User: The target is an archaeal metal-dependent repressor of the DtxR family.

Target sequence: MPKFILQQVESSYLLELYRAHENQHTPTTGELAKAFAVKPASAVDVLNRLSEKKLVTKIGWGKFSLTPRGHAVALRVIHNHRILETFFHKELGLETDKACIEASRIDYAIGDEVVIRLCQRLNNPSTCIHGKEVKHPRCAQK

Starting minibinder: MTYEEFLKLSRNPKAAIAKLKNKGSEFAREVTKLMLEVAKNGTKEQQFQLAMGLFFLLDEYEGYLSKADAEKLWNAHDTLYERYAAQ

In silico complex, binder last:
């Protein structure tokens, strides 16, 4: 089994940091607390747990960024998410918002073999249903 | 071990774990030497592929490595990932 087991809340913070990084932004702990509708102390607690796992690092007052390891984990989870939402939309006919919601319920926990097979079934898509790039860190090339 | 063997190993962690269990610490040291050599002297393509795959290998294999070897490989991962995968 993989050694890195994340809680859903920890995965959500990594994804928020990853998406912000895609937009060349490093959110403050206050911005993260607002995004997740929690008190700042709660956001700091999650970020400290991620820092103990070496997935984020403090870069200033109220600011954390992804480490190389945190970025690799976030890329794994965002790949799961984008493959799942593509499958739900294209194969099951869910609207895009619903596909994203359902993908978010399982992306942090779904096993690698399932995602790899889904990715292959979808013909290794290069973009997701929102036009974002799908990087393939685990998929075998043909 | 060759670059092609490394690629297969990085994409099939169950097979790699089986080889580590069967061949023991000498195989683990050999794999470590190869990865460190690629990290230092590999081609750009070899280093990029290592950057993309090394996290997942270490996530599965770290328990079969000495503490010193694992530390060296995690440092190599961090360096290569920063160089090649943060785009």
């Amino acid at each position: 089994m993989p050694k890195f087991i994340l809680q859903q809340v920890e995965s959500s913070y990594l994804l928020e940091l990853y998406r912000a990084h895609e937009n060349q932004h490093t959110p403050t702990t206050g911005e993260l607390a607002k995004a997740f509708a929690v008190k700042p102390a709660s956001a700091v607690d999650v970020l400290n747990r991620l820092s103990e796992k070496k997935l984020v690092t403090k870069i200033g007052w109220g600011k954390f960024s992804l480490t190389p390891r945190g970025h690799a984990v976030a890329l794994r989870v965002i790949h799961n998410h984008r493959i799942l939402e593509t499958f739900f939309h294209k194969e099951l006919g869910l609207e895009t918002d619903k596909a994203c919601i359902e993908a978010s319920r399982i992306d942090y926990a779904i096993g690698d073999e399932v995602v790899i097979r889904l990715c292959q079934r979808l013909n290794n898509p290069s973009t997701c249903i929102h036009g974002k790039e799908v990087k393939h860190p685990r998929c075998a090339q043909k | 071990m060759t670059y092609e063997e490394f690629l297969k190993l990085s994409r099939n962690p169950k097979a790699a774990i089986a080889k580590l269990k069967n061949k023991g610490s000498e195989f683990a040291r050999e794999v470590t030497k190869l990865m460190l050599e690629v990290a230092k002297n590999g081609t750009k393509e070899q280093q990029f592929q290592l950057a993309m795959g090394l996290f997942f290998l270490l996530d599965e294999y770290e328990g079969y490595l000495s503490k010193a070897d694992a530390e060296k490989l995690w440092n190599a991962h961090d360096t290569l990932y920063e160089r090649y995968a943060a785009q």

All structures and binding outcomes here are computed predictions, not measurements.

Is binding impaired by the binder mutations W74F+E82N?

Reply: Yes, it is predicted to be severely impaired. In the starting binder, W74 rests against target F4 and R69, while E82 only grazes target P68. The mutant cannot be placed reliably on the target. Shrinking the tryptophan is the likelier cause, though the mutations are not separated.

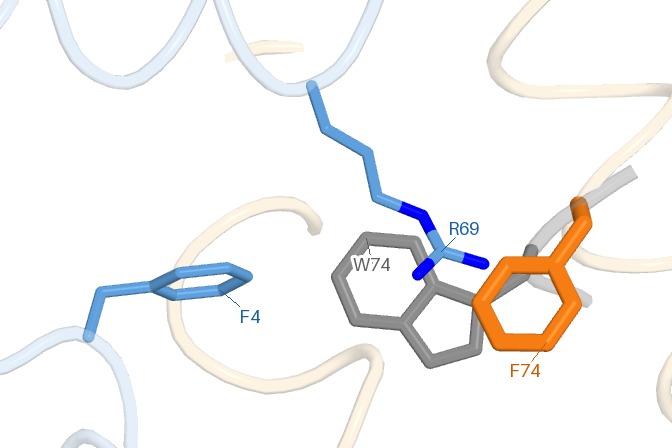
W74F beside target F4 and R69, with the old side chain gray, the new one orange and target residues blue. Here and below, any dashes link polar atoms that lie close in one sampled model; the discussion ignores those that don't recur across predictions.

User: Categorise Q87N: affinity-enhancing, affinity-reducing, or affinity-neutral.

Reply: Affinity-neutral, by prediction. This binder loop position goes from having no stable contact to brushing target H21 and K135, apparently too lightly to matter. The starting design remains the parent sequence.

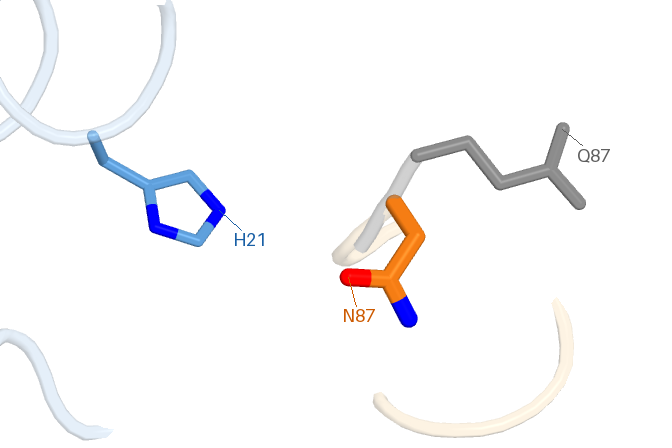
Q87N with target H21.

User: What is your verdict on F55T+D78I: a help, a hindrance, or neither?

Reply: A major predicted hindrance. F55, on binder helix 4, nestles against target F4, A72 and V73. D78, on binder helix 5, lies against target P68 and forms a salt bridge with target R69. No convincing complex emerges for the mutant, plausibly because threonine is too small for that hydrophobic patch and isoleucine cannot pair with arginine.

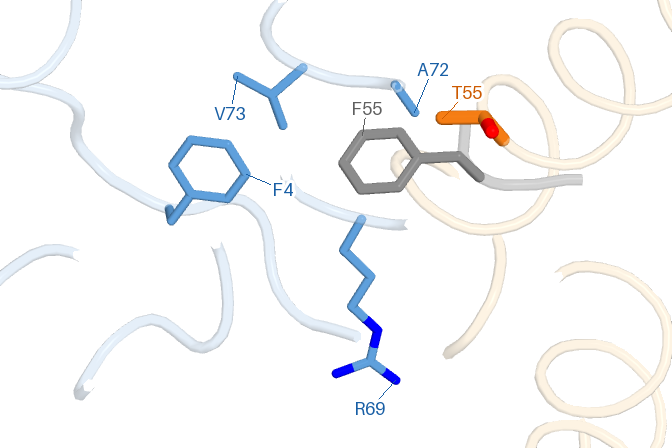
F55T with target F4, R69, A72 and V73.

User: Does A85M favour binding or disfavour it?

Reply: It strongly favours it in the model. On binder helix 5, alanine hardly reaches target H71, whereas the longer methionine packs against target P68 and H71. Binder F48 also gains packing with target L75, K135 and H136, suggesting a better fit beyond the mutated site. This becomes the parent sequence.

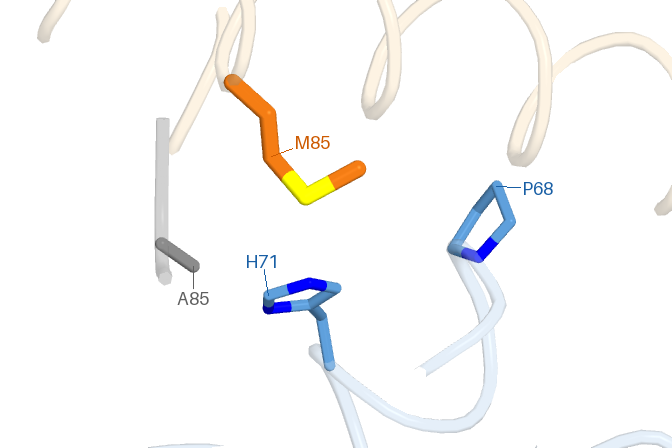
A85M with target P68 and H71, the old binder laid onto the new pose.

User: Does F56D+Y84W reduce binding to the target?

Reply: No, predicted binding holds. Binder F56 lies against target R76, P137 and R138; aspartate gives up P137 and forms a salt bridge with R76, but sits near the similarly charged target D112. Binder position 84 trades a hydrogen bond to target K135 for packing against target H71, L75 and K135. Gains and losses may cancel, and neither mutation is kept.

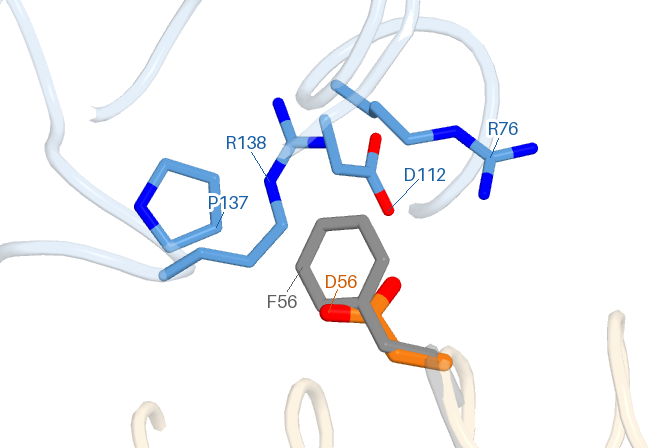
F56D with target R76, D112, P137 and R138.

User: Will the target be bound less tightly after M35A+Y61H?

Reply: No, more tightly, according to the prediction. Neither position, on binder helices 3 and 4 respectively, holds a contact with the target before or after, so direct contacts do not explain it. The effect may be indirect: binder E60 gains a salt bridge with target R138, while nearing target D112, and binder H77 meets target P68 as binder M85 leaves it. Both mutations join the parent sequence.

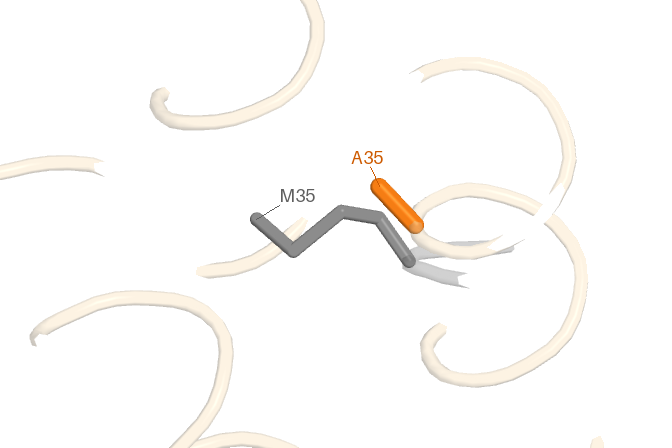
M35A, with no target residue close enough to draw.

User: Is binding impaired by N75Y?

Reply: No, it is predicted to be preserved. N75, on binder helix 5, only skims target R69, and the larger tyrosine finds no lasting partner. The parent sequence stays.

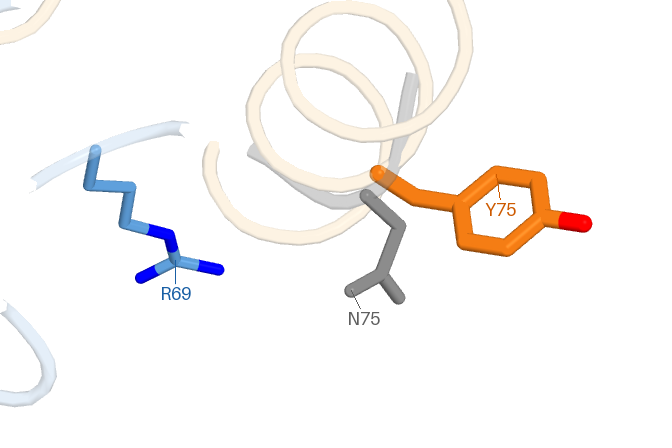
N75Y with target R69.

User: Is D59Q+H77I affinity-enhancing, affinity-reducing, or affinity-neutral?

Reply: Sharply affinity-reducing in the model, with no dependable bound arrangement. D59, on binder helix 4, touches target P2, hydrogen-bonds to the backbone of target K3 and F4, and forms a salt bridge with target R76. Longer, uncharged glutamine probably cannot sustain that network. Binder H77 leans on target P68 and R69, so its replacement may contribute too.

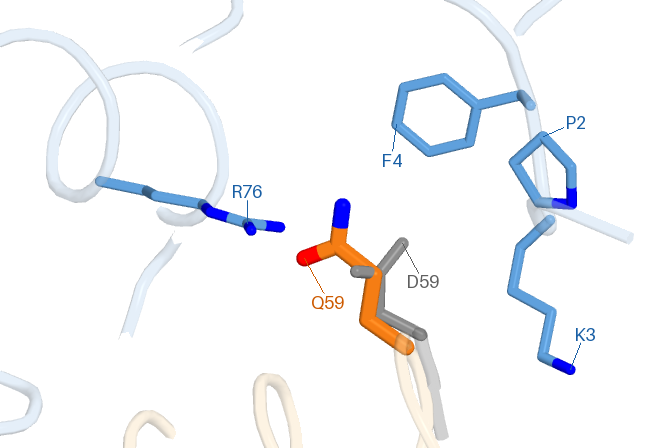
D59Q with target P2, K3, F4 and R76.

User: Is E82A a help, a hindrance, or neither?

Reply: Neither, really, as computed. Alanine loosens this binder position's packing against target P68. Binder M85 regains contact with that proline while binder H77 loses it, so the packing here seems adaptable. The mutation is not retained.

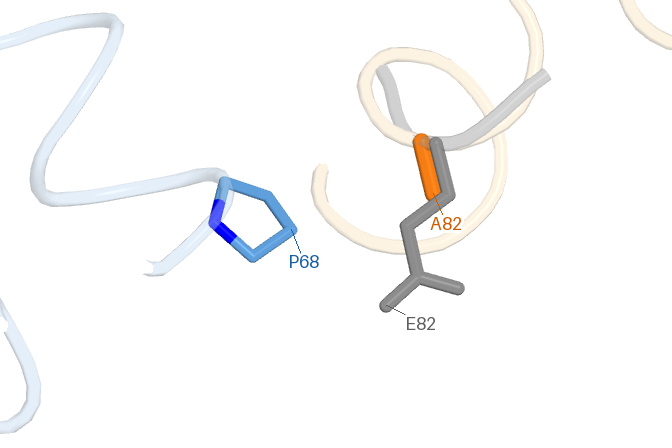
E82A with target P68.

User: Does F55D+D78M favour binding or disfavour it?

Reply: It heavily disfavours predicted binding, leaving no credible complex. Binder position 55 swaps a ring lying against target F4, A72, V73 and R76 for a charge that is costly to bury, and binder M78 cannot keep the salt bridge to target R69. As in the F55T+D78I round, either loss could be responsible.

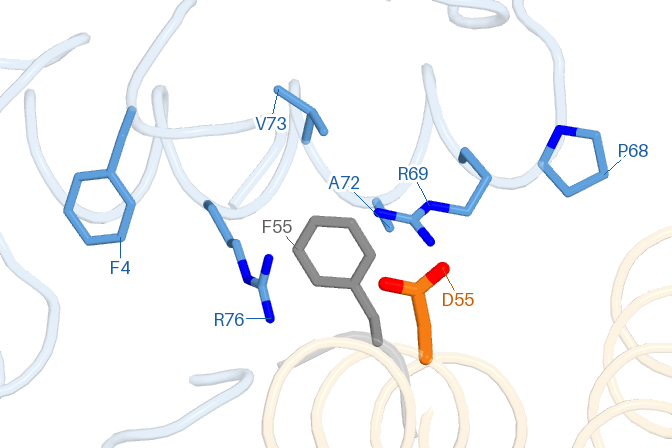
F55D with target F4, P68, R69, A72, V73 and R76.

User: Does E60K+E62L reduce binding?

Reply: Yes, it is predicted to reduce it. On binder helix 4, position 60 switches its salt bridge from target R138 to target D112, but brings a positive charge near target R76. Binder L62 still touches target K3 but lacks the glutamate's salt bridge to it. Removing acids probably suits this largely basic surface poorly.

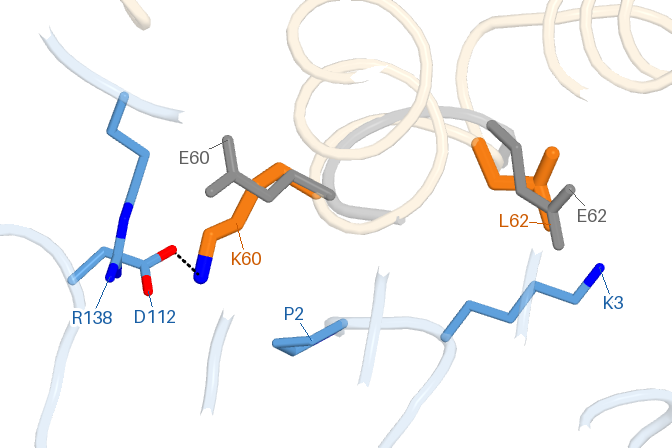
E60K+E62L with target P2, K3, D112 and R138.

User: Will the target be bound less tightly after E60Q+E71Q?

Reply: No, about equally tightly in the model. Binder Q60 loses the salt bridge to target R138 but replaces a like-charge approach to target D112 with a hydrogen bond. Binder position 71 grazes target R69 either way. The R138 bridge thus looks dispensable, pointing to the added lysine or E62L in the previous round. The parent sequence is unchanged.

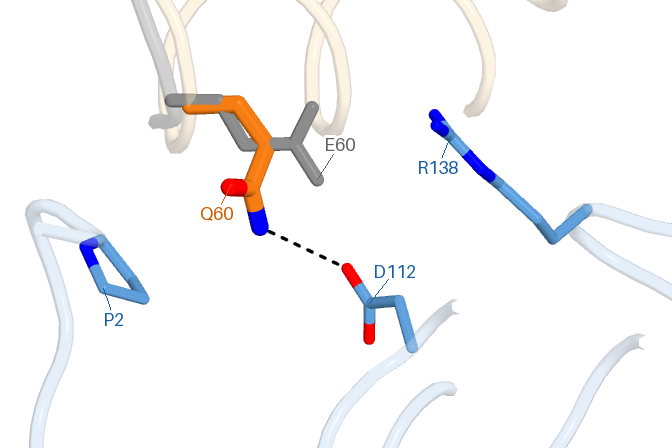
E60Q with target P2, D112 and R138.

User: Is binding impaired by N75D?

Reply: No, modelled binding is preserved. Binder N75 sits at the edge of target R69, but aspartate makes no stable contact despite its complementary charge. It is not carried forward.

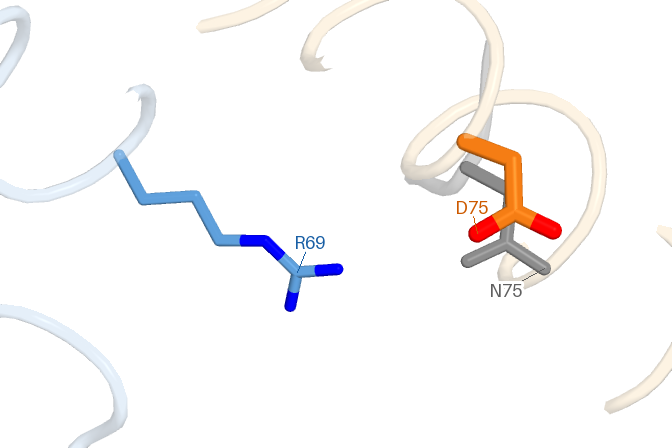
N75D with target R69.

User: Categorise Q49K+D78Y: affinity-enhancing, affinity-reducing, or affinity-neutral.

Reply: Strongly affinity-reducing, by prediction. On binder helix 4, Q49 only brushes target H136 and P137, while lysine hydrogen-bonds to the backbone of target H136, C139 and K142. However, binder Y78 keeps only target P68, losing the salt bridge to target R69. That arginine pairs with binder D59 instead, and binder F55, F56 and D59 lose packing with target F4, P137 and P2 respectively. This rearrangement seems to outweigh the new bonds.

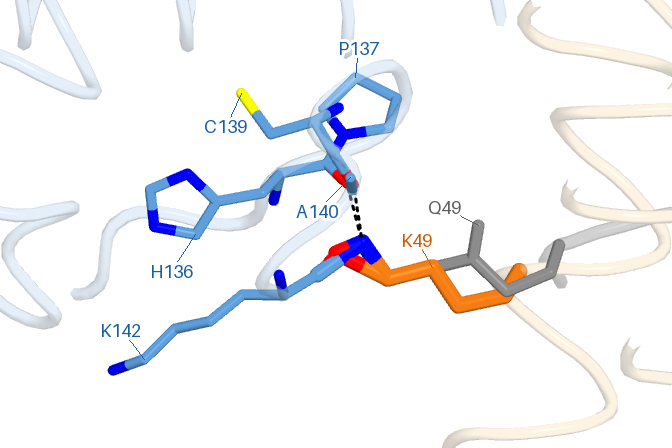
Q49K with target H136, P137, C139, A140 and K142.

User: Your verdict on D78F+Y84I: a help, a hindrance, or neither?

Reply: A large predicted hindrance. Binder F78 loses target R69, and binder I84 loses a faint contact with target K135. Again R69 pairs with binder D59, while binder F55 slips off target F4 and V73. The recurring pattern suggests that binder D78 holds this arginine where the neighbouring packing needs it.

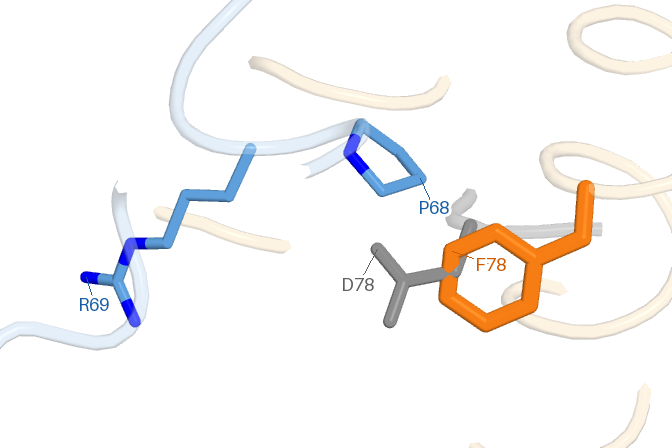
D78F with target P68 and R69.

User: Does Q49R+Y84W favour binding or disfavour it?

Reply: It favours it, as modelled. Glancing contacts become definite ones: binder R49 hydrogen-bonds to the backbone of target H136, and binder W84 lies against target K135. Arginine's reach and tryptophan's broad ring plausibly suit this target loop, though their contributions are not separated. Both enter the parent sequence.

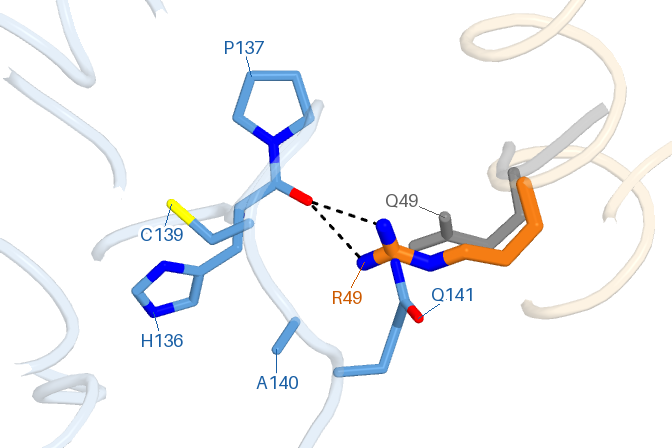
Q49R with target H136, P137, C139, A140 and Q141.

User: Does R49A+E82Y reduce binding to the target?

Reply: Yes, predicted binding falls. Binder A49 cannot make the hydrogen bond to target H136, and binder Y82 only skims target P68, where glutamate packed. Since E82A loosened that packing without penalty, losing the arginine is the likelier cause, though tyrosine's bulk could matter.

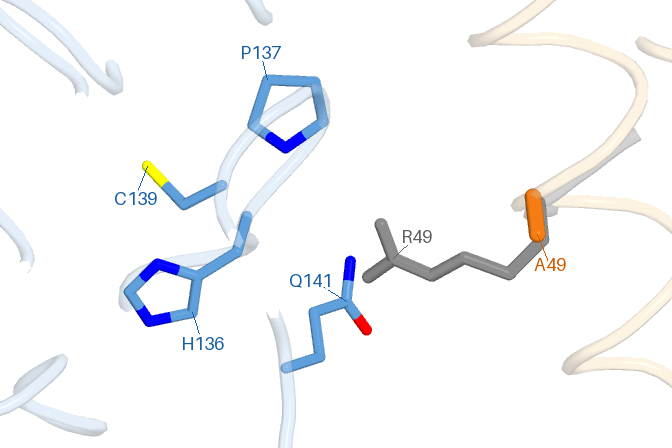
R49A with target H136, P137, C139 and Q141.

User: Will the target be bound less tightly after E45D?

Reply: No, it is expected to be bound about as tightly. Neither acid at this position on binder helix 4 makes a persistent target contact, and the charge is conserved. The parent sequence stands.

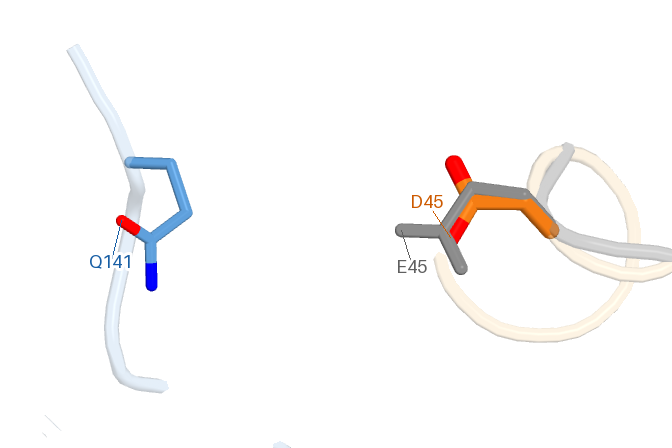
E45D with target Q141.

User: Is binding impaired by Y81M+M85W?

Reply: No, it is preserved in the prediction. Binder M81 keeps the packing against target P68, H71 and A72 but loses tyrosine's hydrogen bonds to H71 and the A72 backbone. Binder W85 stays against target H71 and adds packing and a hydrogen bond with target H21. These changes may offset each other, and the pair is not adopted.

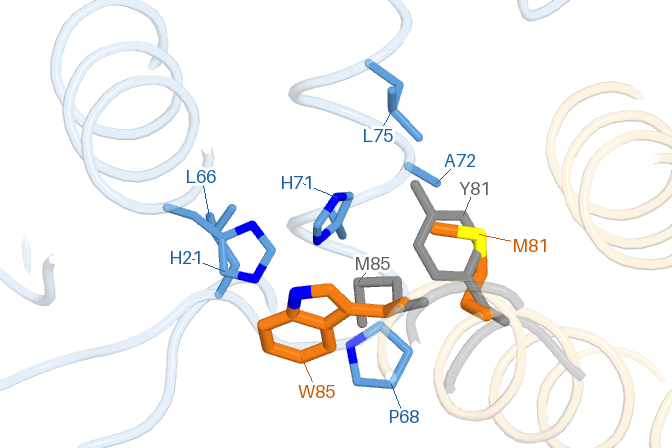
Y81M+M85W with target H21, L66, P68, H71, A72 and L75.

User: Which design is best overall?

Reply: The one carrying M35A+Q49R+Y61H+Y84W+A85M. It is predicted to bind far better than the starting design, with a confidently modelled interface.

Final sequence: MTYEEFLKLSRNPKAAIAKLKNKGSEFAREVTKLALEVAKNGTKEQQFRLAMGLFFLLDEHEGYLSKADAEKLWNAHDTLYERWMAQ

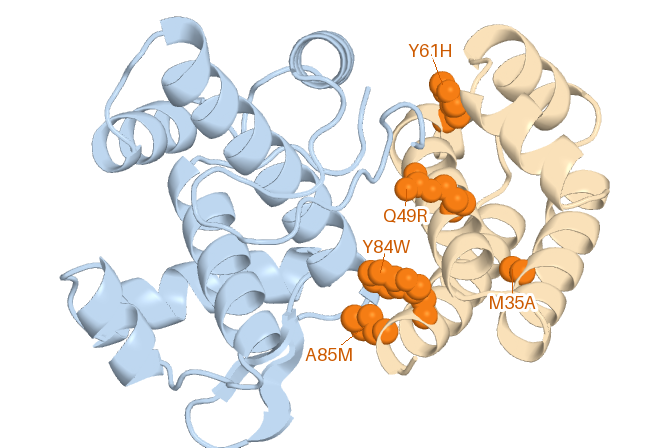
The final complex, with the target pale blue, the binder pale orange and side chains that differ from the start as orange spheres.

User: What does this target want from a binder?

Reply: The predictions favour a hydrophobic centre flanked by acids, carried on binder helices 4 and 5. Binder F55 covers target F4, A72 and V73, and binder W74 meets target K3, F4 and R69. Binder D59 ties the target's N-terminal backbone to target R76, while binder D78 and E62 pair with target R69 and K3 respectively.

Around that centre, they favour long or broad side chains: binder M85 against target H71, and binder R49 together with W84 at target H136 and K135. Binder A35 and H61 help as a pair, for unclear reasons. Binder positions 45, 75, 82 and 87 tolerate the single mutations tried, and 56, 60, 71 and 81 accept some changes within pairs.

The predictions argue against shrinking binder F55 or W74, removing the charge of binder D59 or D78, trimming binder R49, or combining E60K with E62L. Each warning rests on paired mutations, so individual blame is inferred. The most consistent concerns binder D78: every round that replaces it gives far weaker predicted binding.